# Nanobody mutants against Aeromonas schubertii 2-iminobutanoate/2-iminopropanoate deaminase

Target, 2-iminobutanoate/2-iminopropanoate deaminase (possibly one domain of it): MVAGGVKEQAEQCLKNIKAIIESVDHVIDDVVKVNVFLKNIEDIDAVNEVYATFFPGGVPARRIVGVSALPKDALVQIDVVVSNAEGTPPQA

Starting nanobody (VHH, residues numbered sequentially): QVQLVESGGGLVQPGGSLRLSCAASGSLSGMDIVGWYRQAPGEQRESVASMQDDGGTNYADSVKGRFTISRDNAKNTVALQMNSLKPEDTAVYYCHAFRDIGGRSSLYWGQGTQVTVSS

Folding the sequences together gives this model.
């Protein structure tokens, strides 16, 4: 469980995600989808402040999921899908 | 802008039932989440029930099995059926709707409807 409010928890989630992405030779710009699970929907503005520091350009597709509870009493959980960018673009 | 108006609140005895309804001035079909929060005096507002755009539902543990959220797209409403009411369910109940487009979030609230469970 991450101590602190929703901003601190969101920041820790995104830092952890960034580290995992980089450990497999990807960069944050390779994220193509983000799922944000929120216990309290009013926390969305605080989450968005932190979110923008990690995704400052065009944002990936994002889904916000309202939940009644999260593991270990967390306020927010974030997961991502990273592009398997090795797909070949159309060459026609 | 979407305006939300709740109805169906009132005074009820413990063990009784109420059905709350929330009418929207704009289409609810474009919302990612619709649902109900409640706030008792001196407490923080808490989520009671919500429904995602795919129909998935979430309930607070304190209301599971007693409350049911439903949506009527033809009438552009969302409802909360509340059964087996307890004094601790006493609160102002707020309808809400949430939309997120490209990282821009819109959150709409109704004015609230009072539910009082008292002997």
């Amino acid at each position: 469980m991450v101590a602190g409010g929703v901003k601190e928890q969101a920041e820790q989630c995104l830092k952890n995600i960034k580290a995992i992405i980089e450990s497999v030779d990807h960069v944050i710009d390779d994220v193509v989808k983000v799922n944000v699970f929120l216990k309290n929907i009013e926390d969305i503005d605080a989450v968005n402040e932190v979110y923008a520091t990690f995704f400052p350009g065009g944002v990936p597709a994002r889904r916000i999921v309202g939940v009644s509870a999260l593991p270990k009493d967390a306020l927010v959980q974030i997961d991502v899908v990273v592009s398997n960018a090795e797909g070949t673009p159309p060459q026609a | 802008q979407v305006q939300l108006v709740e109805s169906g609140g009132g005074l009820v005895q413990p063990g009784g039932s109420l059905r709350l309804s929330c009418a929207a001035s704009g289409s609810l079909s474009g919302m990612d989440i619709v649902g109900w929060y409640r706030q008792a005096p001196g407490e923080q507002r808490e989520s009671v029930a919500s429904m995602q755009d795919d129909g998935g539902t979430n309930y607070a543990d304190s209301v599971k099995g007693r409350f049911t959220i439903s949506r009527d797209n033809a009438k552009n409403t969302v409802a909360l059926q509340m059964n087996s009411l307890k004094p601790e369910d006493t609160a102002v109940y707020y309808c809400h709707a949430f939309r997120d487009i490209g990282g821009r979030s819109s959150l709409y609230w109704g004015q609230g409807t009072q539910v009082t469970v008292s002997s």

All structures and effects on binding here are computed predictions, not measurements.

1. From what the model says, D53P+D54L+D100N likely diminishes binding sharply. In the starting design, D53 and D54 in CDR2 form salt bridges with target R63, while D100 in CDR3 pairs with target R62 and packs on target I64. The mutant has no reliable pose, plausibly because all three negative charges facing these arginines are gone. The starting design remains the current lead.

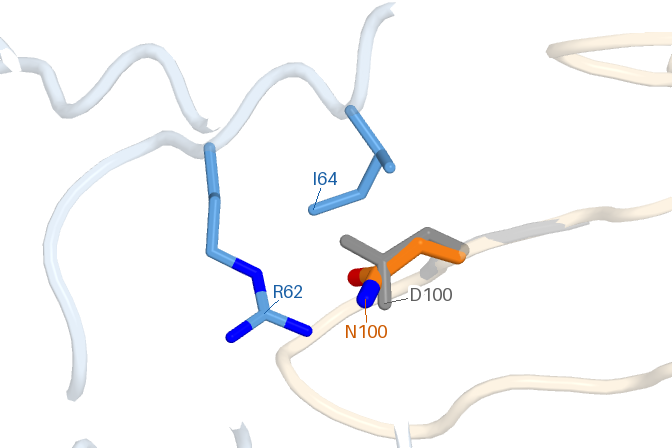
D100N near target R62 and I64, laid onto the earlier design's pose, with the old side chain gray, the new one orange and target residues blue. Throughout, dashed lines are the polar contacts of just the one model drawn; the description keeps to bonds found in a majority of the models.

2. Bottom line on S50G+Q52H+L107W: much poorer predicted binding. In CDR2, S50 only grazes target G66, but Q52 hydrogen-bonds to the backbone of target I64 and G66 and rests on V65. L107 in CDR3 lies against target I41 and E42. The model cannot place the mutant with confidence. Either new ring might fit badly, though the three mutations cannot be judged separately.

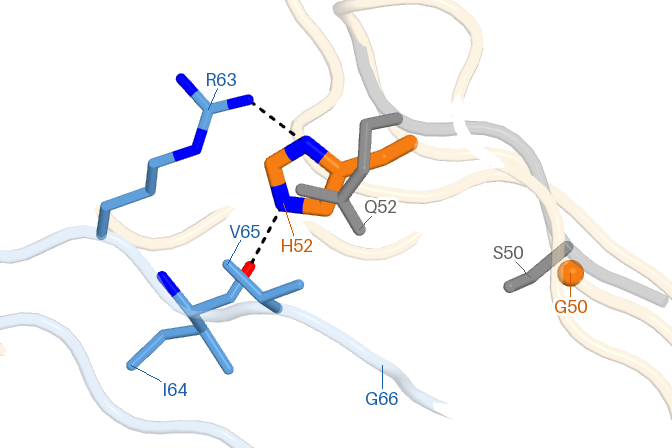
Q52H and S50G with target R63, I64, V65 and G66.

3. Mutant D53F+F98Y behaves in the model as a badly compromised binder. F98 in CDR3 normally sits against a hydrophobic patch formed by target I41, I44 and I64. Tyrosine brings a hydroxyl to that patch, and phenylalanine at 53 cannot form the salt bridge to target R63. Either could explain why no dependable pose emerges.

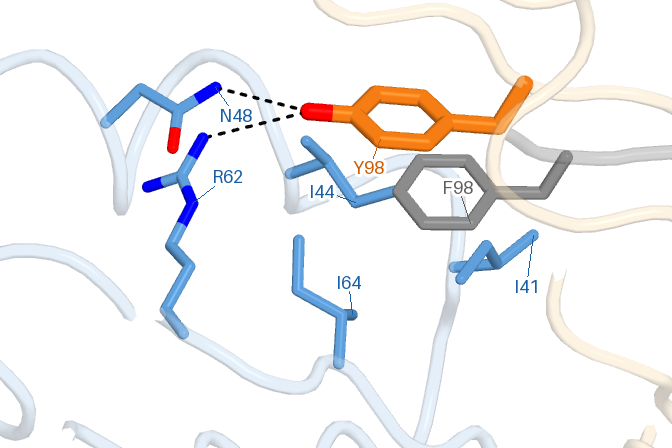
F98Y with target I41, I44, N48, R62 and I64.

4. Against the target, I33L makes for a worse predicted binder. I33 in CDR1 packs on I64 and V65 of a target strand, and with leucine the binding pose becomes uncertain. The two side chains match in size and hydrophobicity, so the different branching presumably fits less well among the current lead's neighbouring residues.

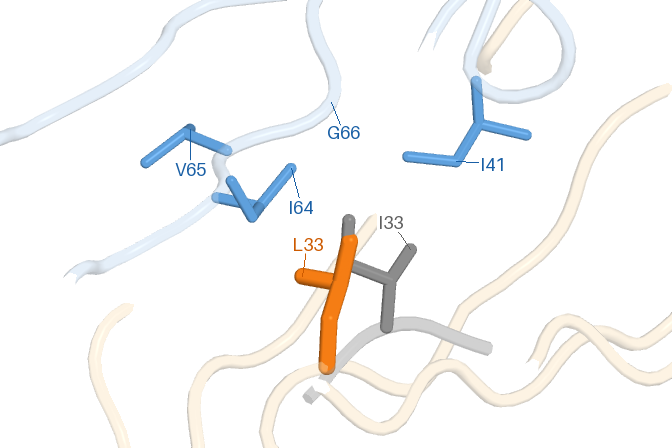
I33L with target I41, I64, V65 and G66.

5. Mutant S105A, modelled against the target: a large loss in affinity. S105 in CDR3 touches target I44 and hydrogen-bonds to target N48, both helical residues. Alanine removes only the hydroxyl, yet the model no longer settles on a pose. This suggests that the small polar group helps anchor the loop.

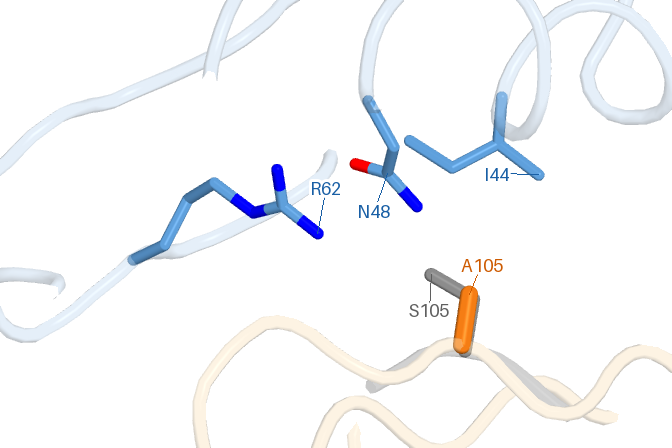
S105A with target I44, N48 and R62.

6. The predicted affinity of Q52Y+G102M is far lower than that of the current lead. Tyrosine replaces the amide that bonds to the backbone of target I64 and G66, while G102 in CDR3 has no lasting target contact to lose. The pose is unresolved. As in mutant 2, a ring at 52 may suit the strand poorly, though methionine could also restrict CDR3.

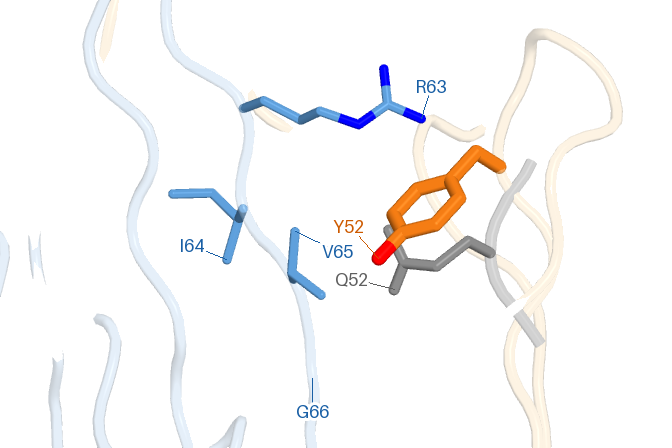
Q52Y with target R63, I64, V65 and G66.

7. From what the model says, Y59H likely has no real effect on binding. Y59 in CDR2 hydrogen-bonds through its backbone to target S68, whereas H59 only brushes that loop residue. The bond therefore appears dispensable. The mutation is not carried forward.

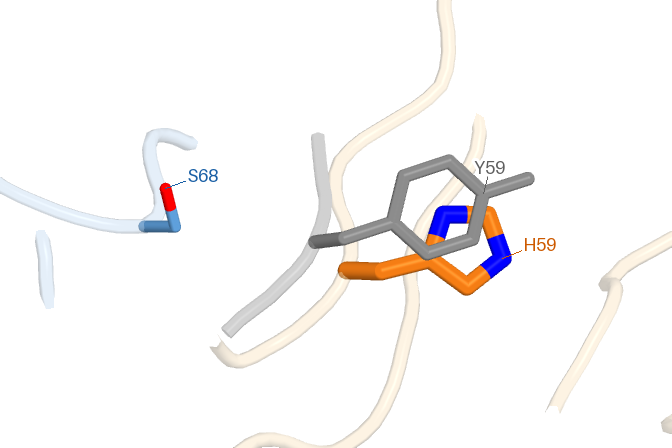
Y59H with target S68.

8. Bottom line on F98Y+L107G: much poorer binding is expected. Both CDR3 residues cover target I41, with F98 also reaching target I44 and I64, and L107 reaching target E42. No trustworthy pose is found. Adding a hydroxyl at one position and deleting the side chain at the other probably spoils this nonpolar cover.

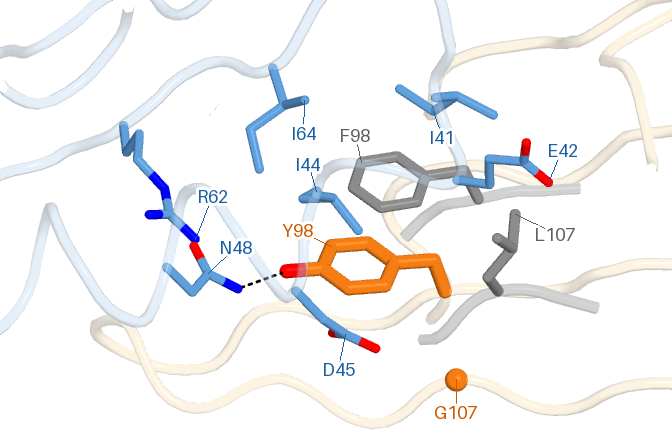
F98Y and L107G with target I41, E42, I44 and I64 among the residues drawn.

9. Mutant F98W+S105D behaves computationally as a severely compromised binder. Tryptophan puts a larger ring where F98 meets the three target isoleucines. Aspartate puts a charge where S105 touches target I44 and bonds to target N48. Crowding or a partly buried charge could be responsible, but the pose is too uncertain to tell.

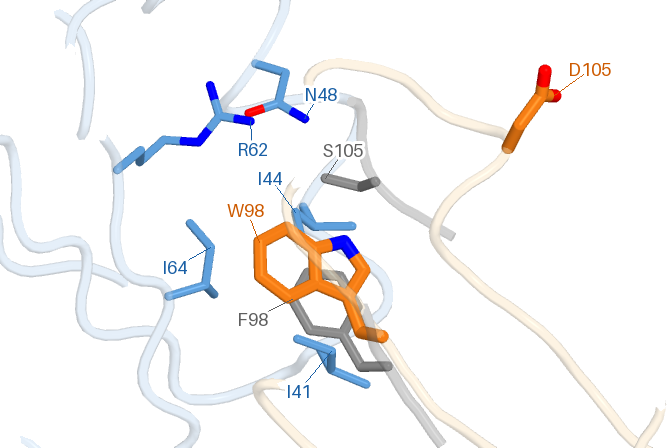
F98W and S105D with target I41, I44, N48, R62 and I64.

10. Against the target, N58Q+G102W is predicted to make a worse binder. N58 in CDR2 packs on target V67, and G102 makes no steady contact. The mutant lacks a convincing pose. Glutamine may carry the amide too far for this target loop, or tryptophan may disturb a CDR3 turn that needs glycine's flexibility.

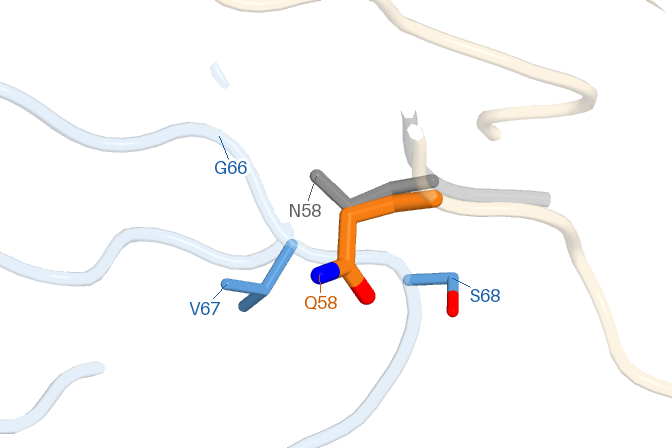
N58Q with target G66, V67 and S68.

11. Mutant I33Q+D54Q+F98V, modelled against the target: a loss in affinity. The mutations put a polar group where I33 meets target I64 and V65, neutralize a partner of target R63, and shrink the side chain on the target's isoleucine patch. Each could contribute, and the model offers no firm pose to distinguish them.

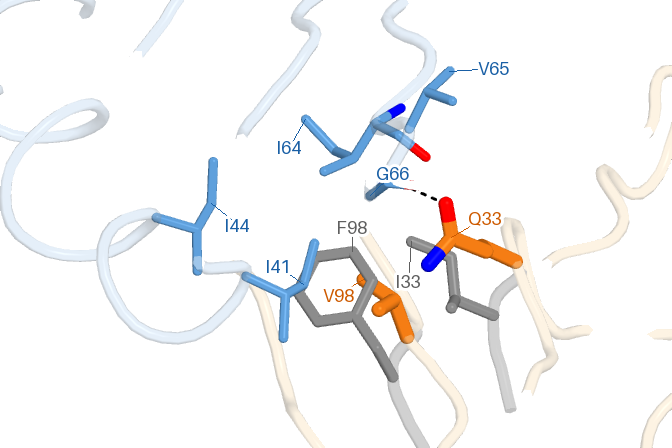
I33Q and F98V with target I41, I44, I64, V65 and G66.

12. The computed affinity of S50N+F98Y+G103E is far below that of the current lead. S50 lightly touches target G66, and G103 in CDR3 lightly touches target N48 and R62. The mutant cannot be placed reliably. All three mutants containing F98Y so far fare badly, which casts suspicion on a hydroxyl at the isoleucine patch, but each carries other mutations too.

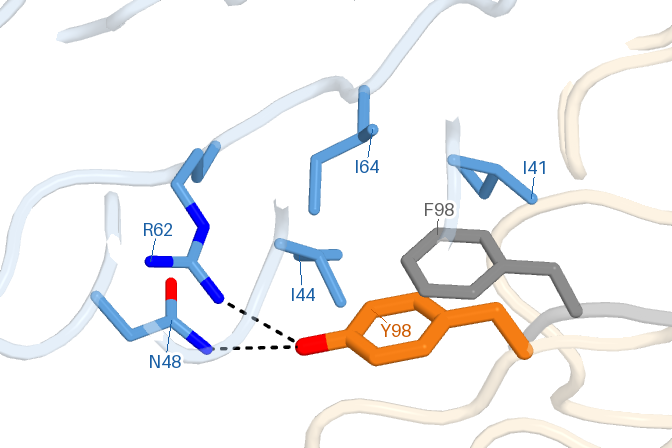
F98Y with target I41, I44, N48, R62 and I64.

13. From what the model says, I33L+Q52N+T57Q likely enhances binding. L33 packs on target I41 and G66 in place of I64 and V65. The shorter N52 keeps the backbone hydrogen bond to target G66 but gives up the contacts with I64 and V65. Position 57 in CDR2 has no steady contact before or after. Elsewhere, binder N58 gains packing on target S68 and binder S105 bonds to target R62, while binder Y59 loses its bond to target S68 and framework W109 leaves target I41. Since I33L alone is unfavorable, its effect seems to depend on its companions, perhaps the smaller residue at 52. This mutant becomes the current lead.

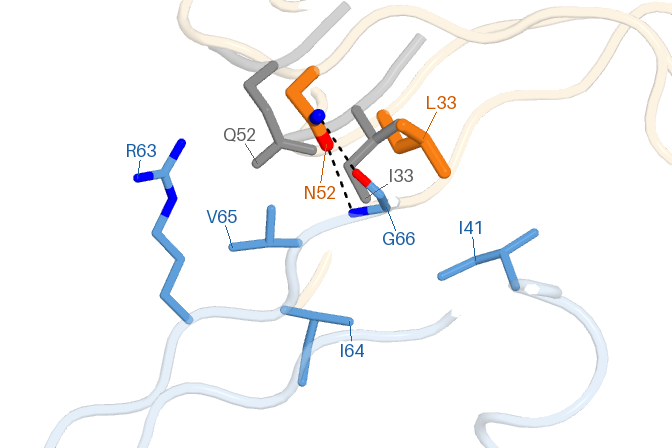
Q52N and I33L with target I41, R63, I64, V65 and G66.

14. Bottom line on G56S+I101V: improved predicted binding. Neither position 56 in CDR2 nor 101 in CDR3 contacts the target steadily, before or after. The new interaction is a hydrogen bond from the backbone of binder G103 to target R62. A shift in loop shape is possible, but the contacts do not show which mutation matters. Both are kept in the current lead.

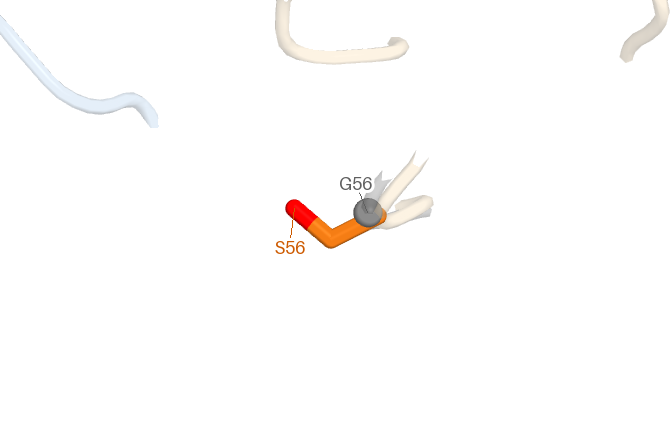
G56S, with no target residue close enough to be drawn.

15. Mutant N58A+D100Y behaves in the model as a heavily compromised binder. In the current lead, N58 hydrogen-bonds to the backbone of target G66 and S68 and packs on V67 and S68. D100 pairs with target R62 and touches I64. Alanine cannot make those side-chain hydrogen bonds and tyrosine lacks the charge, which may explain the absence of a clear pose.

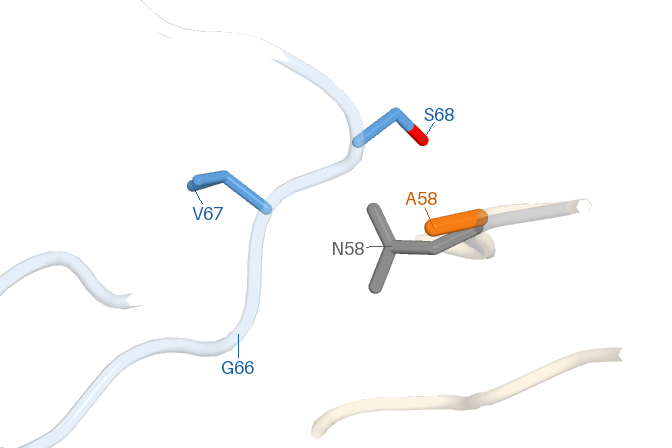
N58A laid onto the earlier design's pose, with target G66, V67 and S68.

16. Against the target, G103Y makes for an essentially unchanged binder in the prediction. G103 offers a backbone hydrogen bond to target R62. Tyrosine instead packs on target Y51, G58, P60 and R62, and hydrogen-bonds to Y51 and the backbone of P60. The wider contact brings no net gain, possibly because it costs the original bond and some loop freedom. The current lead keeps glycine.

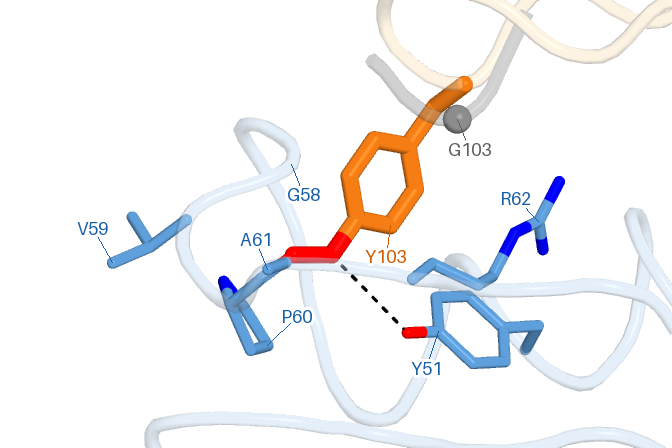
G103Y with target Y51, G58, P60 and R62 among the residues drawn.

17. Mutant N58H+Y59H, modelled against the target: a steep loss in affinity. Y59 now only skims target S68, while N58 bonds to the backbone of target G66 and S68. No stable pose is predicted. Y59H is neutral in the starting design, so N58H is the likelier cause, its ring perhaps unable to reproduce the amide's geometry.

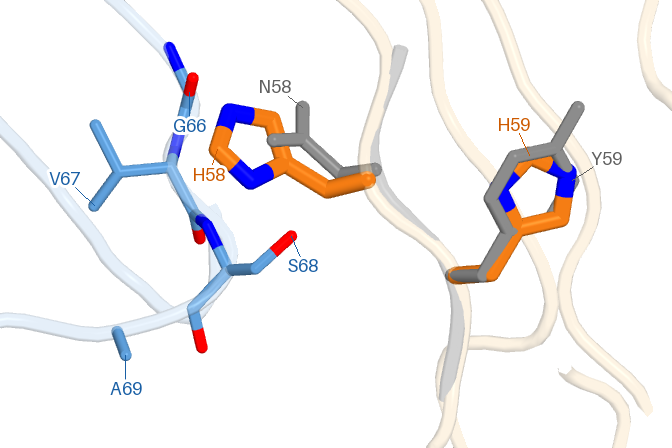
N58H and Y59H laid onto the earlier design's pose, with target G66, V67, S68 and A69.

18. The predicted affinity of H96F is higher than that of the current lead. H96, at the base of CDR3, hardly reaches target I41, whereas phenylalanine packs against it. A nonpolar ring probably suits this isoleucine better than a polar imidazole, adding to the cover from binder L33, Y37, F98 and L107. H96F joins the current lead.

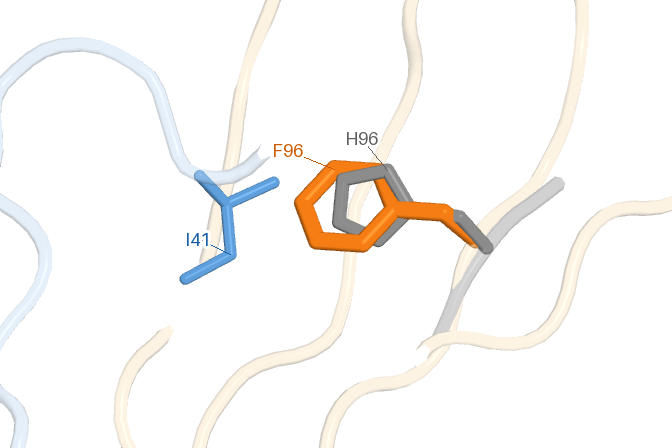
H96F with target I41.

19. From what the model says, D54E+G103A likely diminishes binding greatly. D54 forms a salt bridge with target R63, and G103 is now only in slight contact with target R62. The mutant has no well-defined pose. Position 103 accepts tyrosine in an earlier lead, so simple bulk is a weak explanation. Glutamate may misplace the charge, although neither mutation is tested alone.

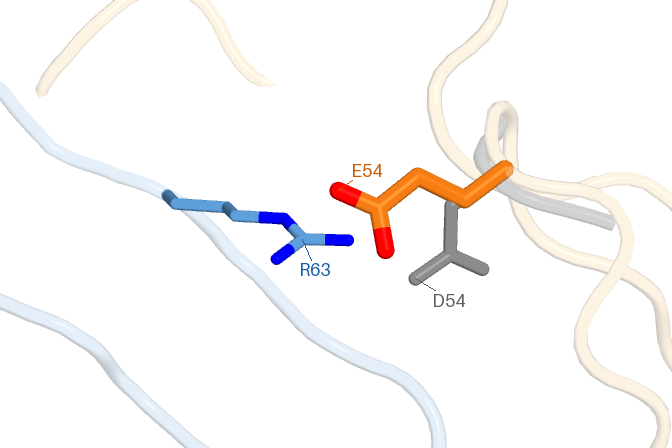
D54E laid onto the earlier design's pose, with target R63.

The best design is mutant 18, which carries I33L+Q52N+G56S+T57Q+H96F+I101V. It has a confidently modelled interface and is predicted to bind far better than the starting design.

Final sequence: QVQLVESGGGLVQPGGSLRLSCAASGSLSGMDLVGWYRQAPGEQRESVASMNDDGSQNYADSVKGRFTISRDNAKNTVALQMNSLKPEDTAVYYCFAFRDVGGRSSLYWGQGTQVTVSS

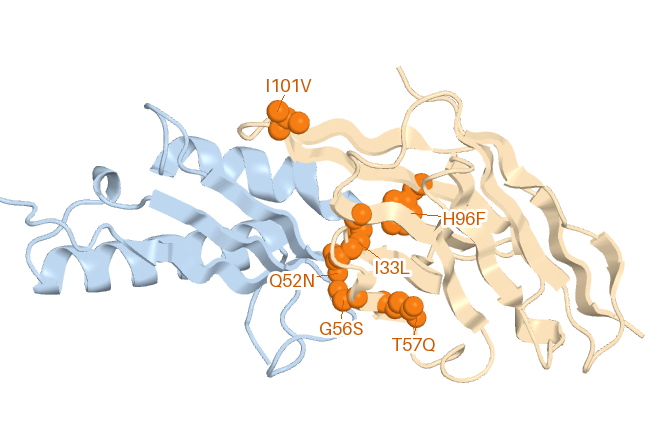
The final complex, with the target pale blue, the binder pale orange and the side chains that differ from the start as orange spheres.

The predictions favor nonpolar cover for the target's isoleucine patch. Binder F98 spans target I41, I44 and I64, while binder L33, Y37, F96 and L107 surround I41. Phenylalanine at 96 is the only gain traced to a single mutation, and leucine at 33 is favored only in combination. From the framework, Y37 also bonds to the backbone of target I41, R45 forms a salt bridge with target E42, and W109 packs on E42.

Around that patch, the predictions favor short polar side chains: aspartates at binder 53 and 54 for target R63, aspartate at 100 for target R62, and serine at 105 for target N48 and R62. Asparagine at 52 bonds to the backbone of target G66, and asparagine at 58 to that of G66 and S68.

They argue against removing the hydroxyl at binder 105. Less certainly, since these mutations come only in combinations, they also argue against replacing the three aspartates, F98, N58 or L107, and against rings at 52. Extra contact at the edge of the interface, as with tyrosine at 103, brings no predicted gain.